The binder in this lecture covers a compact patch on its target, built from helix surface and the loops beside it. The patch mixes greasy side chains with acidic and basic ones, so a good partner has to satisfy both kinds. The target is a transcriptional regulator with an XRE-family helix-turn-helix domain, from Micrococcaceae; domains of this family typically bind DNA. The binder is a nanobody, a single antibody domain that reaches out with three loops, CDR1, CDR2 and CDR3.

Everything said here about structure and binding is inferred by computation, not observed in an experiment. Residue numbers simply count along each chain as shown.

Target sequence: MNGSTPSDPRPSDPPSTARIGQALREARAMEGLSQRIIAELSGISERTLRDIERGSPSPSLGSVLAVAETLGMTLEARR

Starting nanobody: EVQLVESGGGLVQPGGSLRLSCAASGSTSSIILMAWYRQAPGKGRELVAGILRDGSTDYADSVKGRFTISRDNAKNTLYLQMNSLRPEDTAVYYCAFYRYSSGSGSLLSYWGQGTLVTVSS

Modelled complex:
């Protein structure tokens, strides 16, 4: 997160948690799978998955990675 | 390698019932999710019902109380009992089985060819 606005760490960019959460939600929606199914497969609660998809910073990195792996996705750190 | 064949579709009047079957060949011991999807003409594919390895189920809101997903592990077959059918249920129905690949852990899916259900007077 960078910047003082609630929705944009830089003036034009959303926070990384929001971008990642949206990407995971879109991948789940593309498969047509419910949050309940993805949460169960990922070993997390449905509430944690909702928080992840909303871009909340509170879920652990481990939970976010578990969801990505459930959906056949990888997360990368880039310069 | 898993191959899936759906059957049981057909023409039925509103209020009627059908039972769909999805016969699997090949090893299914590593399957973690079995599901029914449907695709109506001109629309996207949607999840109808799913059953996880532990037996927990999930249903689309539009079918709750009318459809029941079940499986028979001895026959290697997934079922969808469809009751109180409506014209809006008209679609091609597909079964899908999911597993993780060995090694990488990627989610893999296997799909049948589909069976047509038409609900019309």
């Amino acid at each position: 997160m960078n910047g003082s606005t609630p929705s944009d760490p830089r003036p034009s960019d959303p926070p990384s948690t929001a971008r990642i959460g949206q990407a995971l939600r879109e991948a789940r929606a593309m498969e047509g799978l419910s949050q309940r199914i993805i949460a169960e497969l990922s070993g997390i609660s449905e509430r944690t998955l909702r928080d992840i998809e909303r871009g909340s910073p509170s879920p652990s990195l481990g939970s976010v990675l578990a969801v990505a792996e459930t959906l056949g996705m990888t997360l990368e750190a880039r310069r | 390698e898993v191959q899936l064949v759906e059957s049981g579709g057909g023409l039925v009047q509103p209020g009627g019932s059908l039972r769909l079957s999805c016969a699997a060949s090949g090893s299914t011991s590593s399957i973690i999710l079995m599901a029914w999807y449907r695709q109506a003409p001109g629309k996207g594919r949607e999840l109808v019902a799913g059953i996880l390895r532990d037996g927990s189920t999930d249903y689309a809101d539009s079918v709750k109380g009318r459809f029941t997903i079940s499986r028979d592990n001895a026959k290697n077959t997934l079922y969808l009992q469809m009751n109180s059918l409506r014209p809006e249920d008209t679609a091609v129905y597909y079964c899908a089985f999911y597993r993780y690949s060995s090694g990488s852990g990627s989610l893999l899916s296997y799909w049948g060819q589909g069976t047509l259900v038409t609900v019309s007077s």

Look first at how the starting design is modelled. From CDR1, I32 rests against the target's L41, and the binder's L33 meets the target's L33 and I37. From CDR2, L52 lies along E40 and L41, the backbone of T57 hydrogen-bonds to R36, and D58 hydrogen-bonds to S34. D54 sits close to E40, acid facing acid. From CDR3, Y100 leans on T70. Each edit below is made on the current lead, the best design so far.

## G to K at position 105

Does G to K at position 105, in CDR3, improve complementarity at the interface with the target?

Prediction: Yes, binding improves, and this becomes the current lead. G105 has no side chain and makes no steady contact with the target. K105 lies against E69, and its backbone hydrogen-bonds to that same residue. Nearby, the side chain of Y100 now bonds to the backbone of L41, and L107 settles against L41 and T70. A likely reason is charge: a basic side chain suits an acidic neighbor.

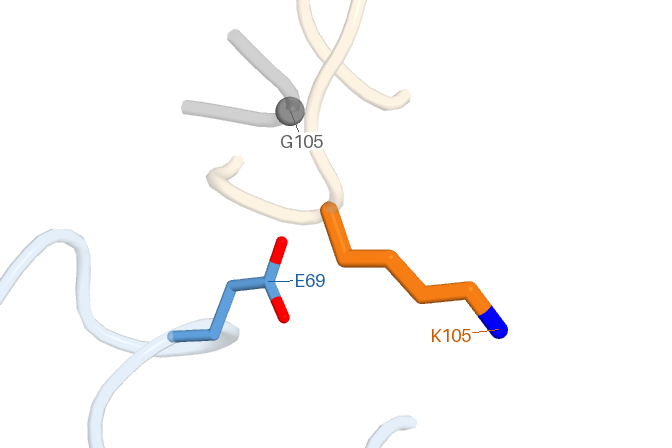
Close-up of G to K at position 105 beside the target's E69, with the old side chain gray, the new one orange and the target's residue blue. Throughout, dashed lines are the polar contacts of just the one model drawn; the text follows the consensus of the predictions, so the two can differ.

## L to F at position 52

I hope you don't mind my asking, but does L to F at position 52, in CDR2, reduce how well the binder holds onto the target?

Prediction: Yes, the hold is reduced, and by a wide margin; the lead keeps L52. In the lead, L52 lies against E40 and L41. With F52, the model cannot settle on how the binder sits, so there are no dependable new contacts to compare. F is greasy like L, only larger and aromatic, and the contacts do not tell us why it fares so badly here.

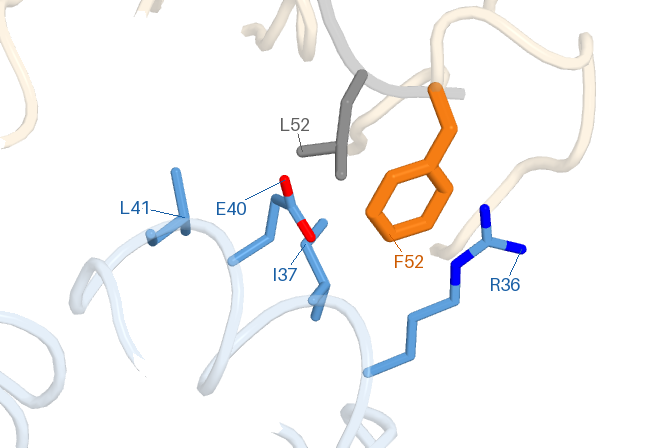
Close-up of L to F at position 52, with the target's R36, I37, E40 and L41.

## L to F at position 52 with S to T at position 104

Quick sanity check on L to F at position 52 together with S to T at position 104, in CDR3: gain, loss, or wash?

Prediction: Loss, and a large one, so neither edit is carried forward. L52 has its contacts with E40 and L41, while S104 only grazes E69. Once both are changed, the placement is again too uncertain to read. S to T is a mild edit, adding one methyl group and keeping the hydroxyl, and it does not rescue F52 in this setting. The pair alone cannot divide the blame.

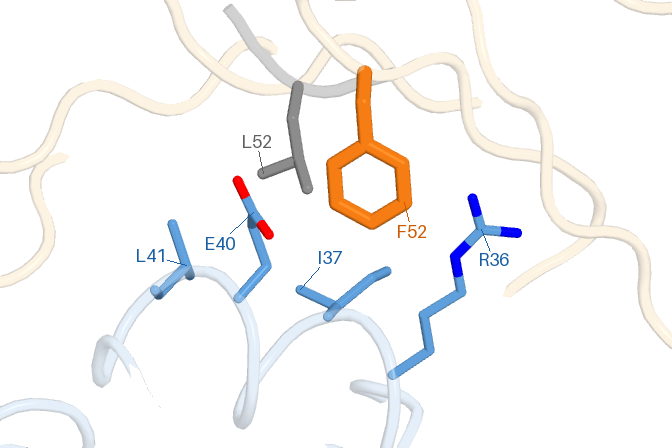
Close-up of L to F at position 52, from the design that also carries T104, with the target's R36, I37, E40 and L41.

## D to E at position 58

Hypothetically, would D to E at position 58, in CDR2, make this binder worse at binding the target or better?

Prediction: Neither better nor worse, and the lead keeps D58. D58 hydrogen-bonds to S34 and lies against R36 and I37. E58 keeps the bond to S34 and the contact with I37, and adds a salt bridge with R36; the backbone of T57 also bonds to R36. That looks like a gain on paper, yet the ranking barely moves. Perhaps this is because both side chains carry the same negative charge, which already suits R36.

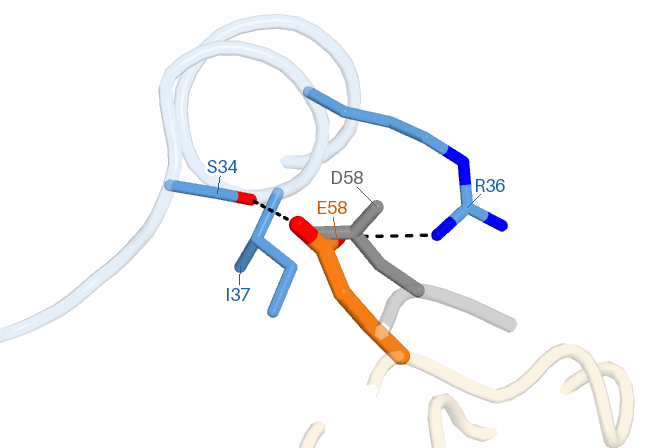
Close-up of D to E at position 58, with the target's S34, R36 and I37.

## I to V at position 32

Is binding lost with I to V at position 32, in CDR1?

Prediction: No, it's gained, and V32 joins the current lead. I32 rests against the target's L41, and V32 does the same. Both are greasy, branched side chains, so the character of the contact is preserved. V is slightly smaller, and it may simply fit this spot more comfortably, but the contacts themselves do not show where the gain comes from.

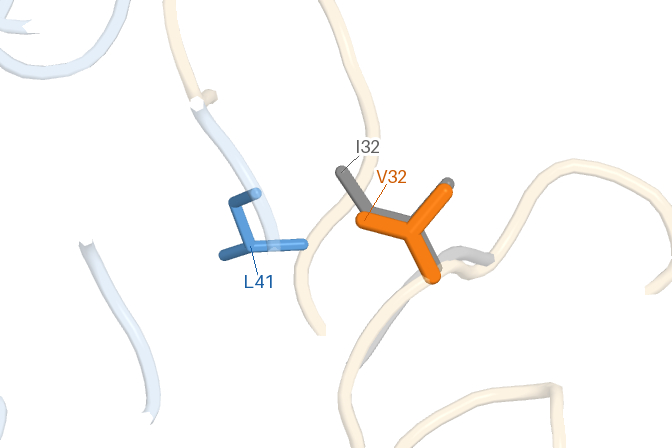
Close-up of I to V at position 32, with the target's L41.

## L to F at position 52, with V32 in place

Does L to F at position 52 improve complementarity at the interface with the target, now that the lead carries V32?

Prediction: No, binding worsens, again by a wide margin, and L52 stays. L52 still lies against E40 and L41 in the lead, and F52 still leaves the model without a trustworthy placement. So the smaller residue at position 32 is not enough to make F52 acceptable. The reason remains open, because there are no reliable contacts to read.

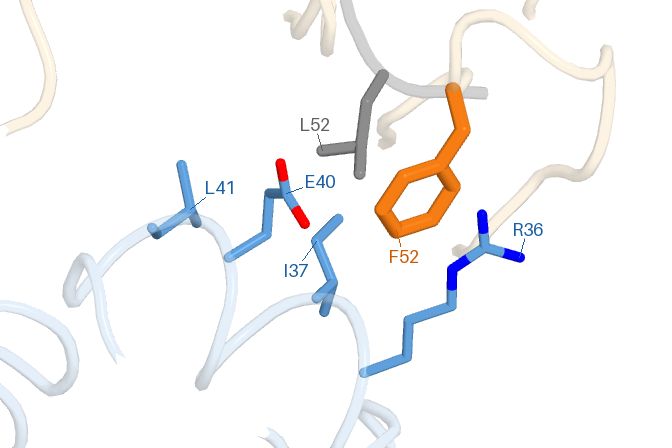
Close-up of L to F at position 52 in the design carrying V32, with the target's R36, I37, E40 and L41.

## S to R at position 106 with L to W at position 107

I hope you don't mind my asking, but do S to R at position 106 and L to W at position 107, both in CDR3, reduce how well the binder holds onto the target?

Prediction: Yes, the hold is much reduced, and the lead is unchanged. The side chain of S106 hydrogen-bonds to the backbone of E69. L107 nestles against L41 and T70, and its backbone bonds to the backbone of T70. With both edits in, none of this can be placed reliably. Two neighboring side chains have become much larger, so crowding is a fair inference, though the share owed to each edit is unknown.

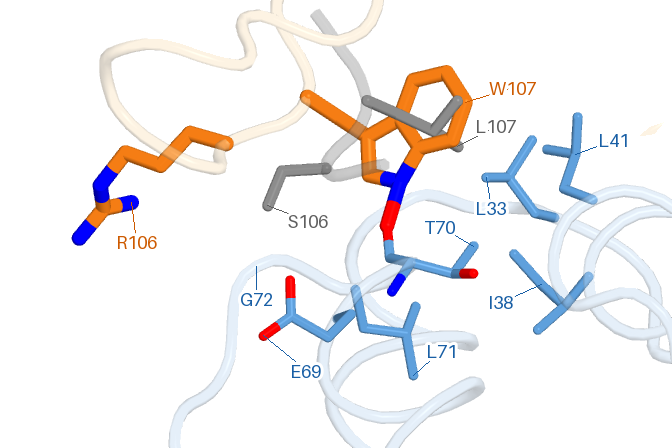
Close-up of S to R at position 106 and L to W at position 107, with the target's L33, I38, L41, E69, T70, L71 and G72.

## S to T at position 104

Quick sanity check on S to T at position 104: gain, loss, or wash?

Prediction: Wash, and the lead keeps S104. S104 only grazes E69, and T104 does likewise. The two side chains are both small and both carry a hydroxyl. With so light a contact before and after, it makes sense that little changes.

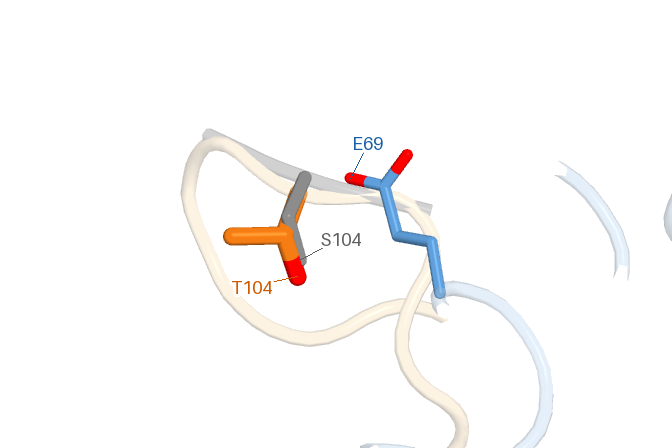
Close-up of S to T at position 104, with the target's E69.

## Y to D at position 98

Hypothetically, would Y to D at position 98, in CDR3, make this binder worse at binding the target or better?

Prediction: Worse, and by a lot, so Y98 stays. Y98 lays its aromatic side chain against the target's L33, a greasy residue in a loop. D98 is small and negatively charged, and the model finds no dependable placement with it. The likely reason is polarity: a charged acid is a poor substitute for an aromatic ring beside leucine.

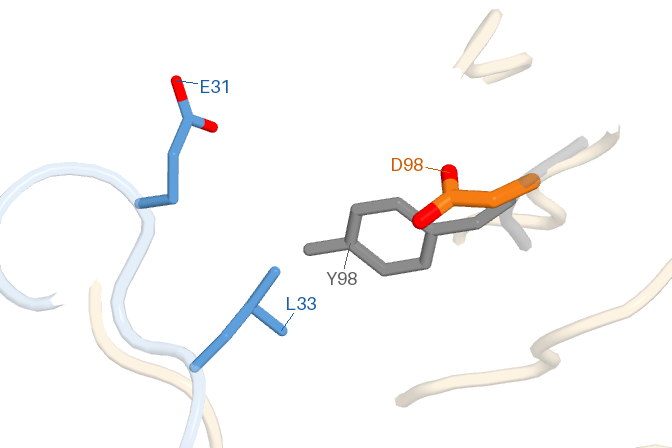
Close-up of Y to D at position 98, with the target's E31 and L33.

## R to K at position 53

Is binding lost with R to K at position 53, in CDR2?

Prediction: No, it's preserved, with no real change either way, and the lead keeps R53. R53 makes no steady contact with the target, and neither does K53. Both are long and positively charged. An edit that keeps the charge, at a position that does not touch the target, would be expected to matter little.

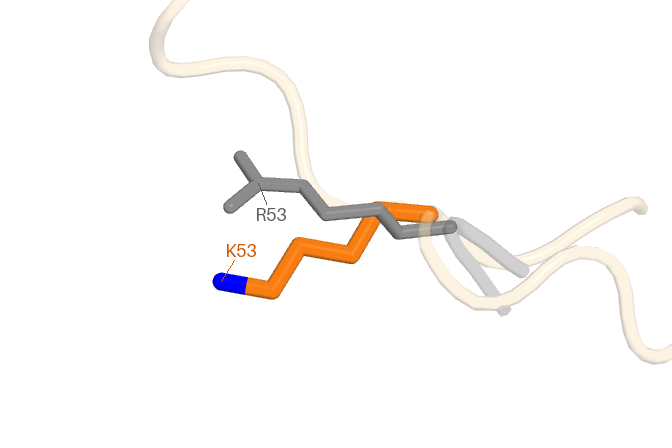
Close-up of R to K at position 53, where no target residue lies close enough to be drawn.

## L to R at position 33 with T to Y at position 57

Do L to R at position 33, in CDR1, and T to Y at position 57, in CDR2, improve complementarity at the interface with the target?

Prediction: No, binding worsens greatly, and neither edit is kept. The binder's L33 rests against the target's I37, while the backbone of T57 hydrogen-bonds to R36. With R33 and Y57, no dependable placement emerges. Putting a charged side chain against greasy I37 is a plausible cause, but Y57 came along too, and nothing here separates them.

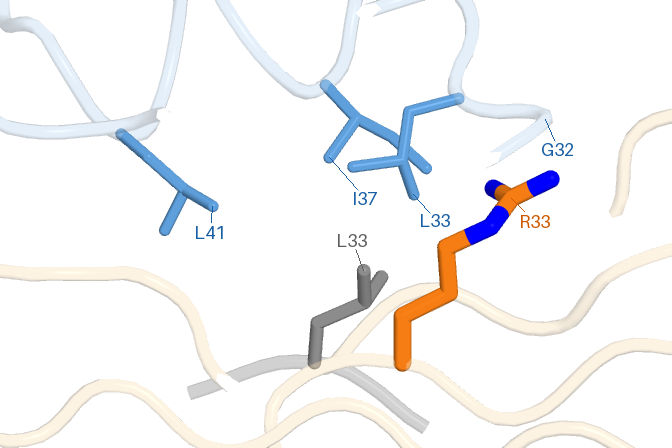
Close-up of L to R at the binder's position 33, with the target's G32, L33, I37 and L41.

## D to K at position 58

I hope you don't mind my asking, but does D to K at position 58 reduce how well the binder holds onto the target?

Prediction: Yes, the hold is greatly reduced, and D58 stays. D58 hydrogen-bonds to S34 and lies against R36 and I37. K58 reverses the charge, and the model no longer settles on a placement. Charge is the natural suspect: a positive side chain would face positive R36, whereas the acid E, tried here earlier, costs nothing.

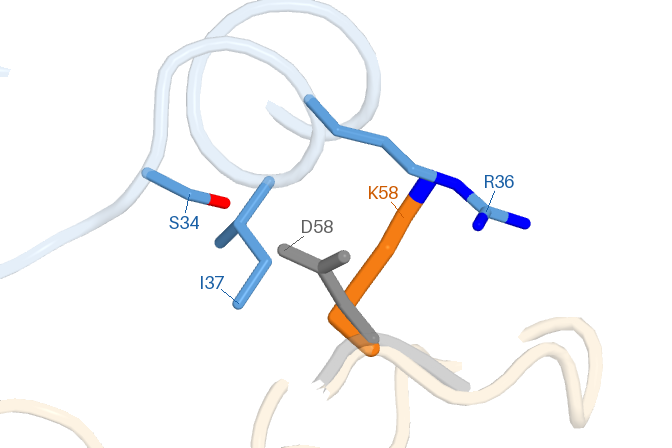
Close-up of D to K at position 58, the variant laid onto the earlier design's pose, with the target's S34, R36 and I37.

## L to M at position 33

Quick sanity check on L to M at position 33: gain, loss, or wash?

Prediction: Loss, a plain one rather than a collapse, and the binder's L33 stays. L33 rests against the target's I37, and M33 still does. Both side chains are greasy, so the contacts alone do not explain the drop. M is the more flexible of the two, and perhaps it fills the space less neatly.

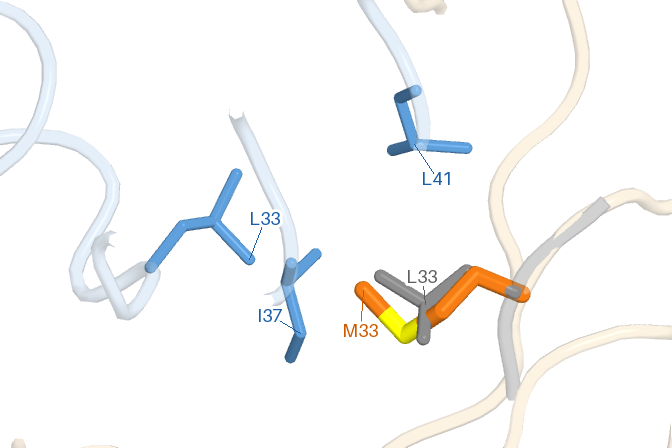
Close-up of L to M at the binder's position 33, with the target's L33, I37 and L41.

## Y to F at position 100 with S to R at position 101

Hypothetically, would Y to F at position 100 and S to R at position 101, both in CDR3, make this binder worse at binding the target or better?

Prediction: Better, and both edits enter the current lead. The side chain of Y100 hydrogen-bonds to the backbone of L41. F100 has no hydroxyl, so that bond goes, and its ring lies against L41 instead. Position 101 makes no steady contact with the target before or after. A purely greasy ring may suit leucine well, but the edits came together, so F100 cannot be given the credit alone.

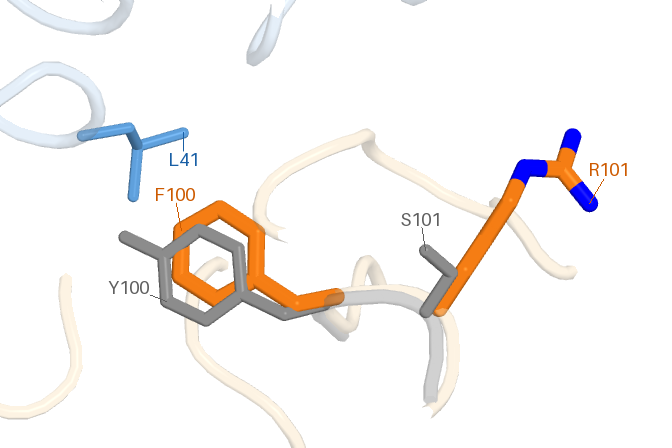
Close-up of Y to F at position 100 and S to R at position 101, with the target's L41.

## L to M at position 52 with F to L at position 100

Is binding lost with L to M at position 52 and F to L at position 100?

Prediction: Yes, binding declines sharply, and the lead keeps L52 and F100. L52 touches both E40 and L41, but M52 keeps only E40. F100 lies against L41, while L100 finds no steady partner. The backbone bond from K105 to E69 disappears as well. Both edits give up contact with L41, which probably contributes, though their separate costs are unknown.

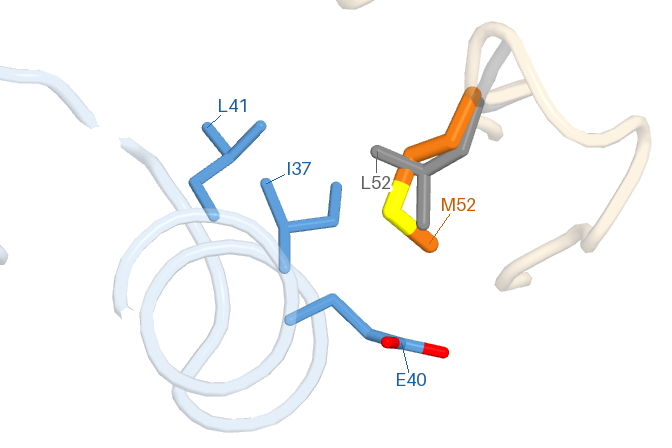
Close-up of L to M at position 52, from the design that also carries L100, with the target's I37, E40 and L41.

## L to W at position 52 with S to H at position 104

Do L to W at position 52 and S to H at position 104 improve complementarity at the interface with the target?

Prediction: No, binding worsens by a wide margin, and both edits are dropped. W52 actually touches more than L52 did, reaching I37 as well as E40 and L41. Around it, though, V32 loses L41, and D58 gives up S34 and I37 for a salt bridge with R36. H104 loses the light touch on E69. The bulk of W may push its neighbors aside, but H104 changed at the same time.

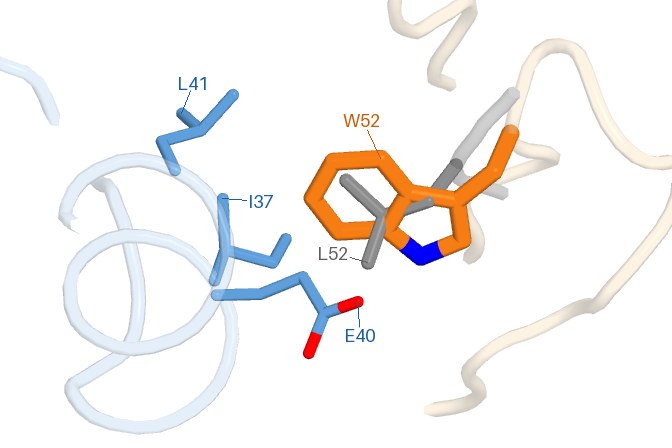
Close-up of L to W at position 52, from the design that also carries H104, with the target's I37, E40 and L41.

## L to F at position 52, with F100 and R101 in place

I hope you don't mind my asking, but does L to F at position 52 reduce how well the binder holds onto the target, now that the lead carries F100 and R101?

Prediction: No, the hold becomes firmer, and F52 enters the lead. L52 lies against E40 and L41; F52 keeps both and adds I37, which L47 in the framework now touches too. There are costs: Y37 loses its bond to the backbone of E31, and D58 loses I37. The broader greasy contact probably helps. Why F52 does well here after failing in earlier leads is not settled by the contacts, though the edits at 100 and 101 are what changed in between.

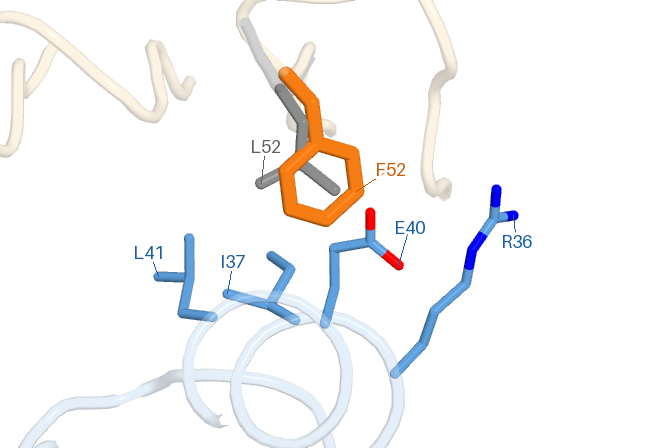
Close-up of L to F at position 52 in the design carrying F100 and R101, with the target's R36, I37, E40 and L41.

## What this target wants from a binder

The last design is the overall best. It carries V32, F52, F100, R101 and K105, and it is predicted to bind far better than the start, with a confidently modelled interface.

Final nanobody: EVQLVESGGGLVQPGGSLRLSCAASGSTSSIVLMAWYRQAPGKGRELVAGIFRDGSTDYADSVKGRFTISRDNAKNTLYLQMNSLRPEDTAVYYCAFYRFRSGSKSLLSYWGQGTLVTVSS

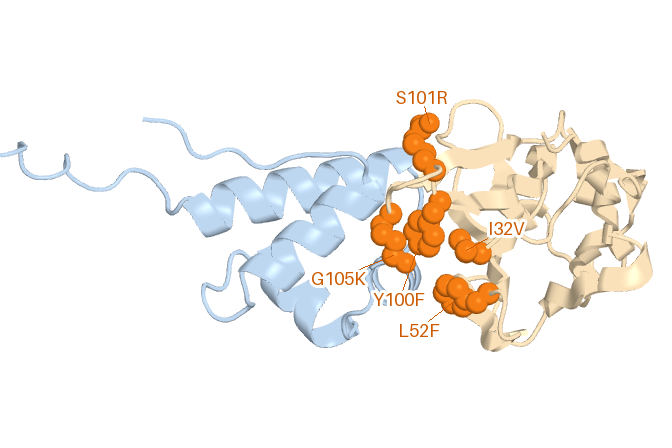
The whole final complex, with the target pale blue, the binder pale orange, and the side chains that differ from the start shown as orange spheres.

The predictions favor a greasy core set against the target's I37 and L41. At position 32, V is preferred to I. At 33, L is preferred to M, and R fails in company with another edit. At 52, context decides: F is favored only alongside F100 and R101, while M and W do poorly in paired edits. At 100, F looks good against L41, with the doubt that it arrived together with R101. At 98, keep the aromatic Y against the target's L33 and avoid an acid.

Around that core, match the charges. Position 58 wants an acid, D or E, near S34 and R36, and not K. Position 105 favors K beside E69. At 106 and 107, the small S and the greasy L are the safer choice, since swapping both for large side chains is predicted to be very costly. Positions 53 and 104 tolerate the mild edits R to K and S to T, so little is to be expected from them. D54, still close to the like-charged E40, was never changed, and remains an open question.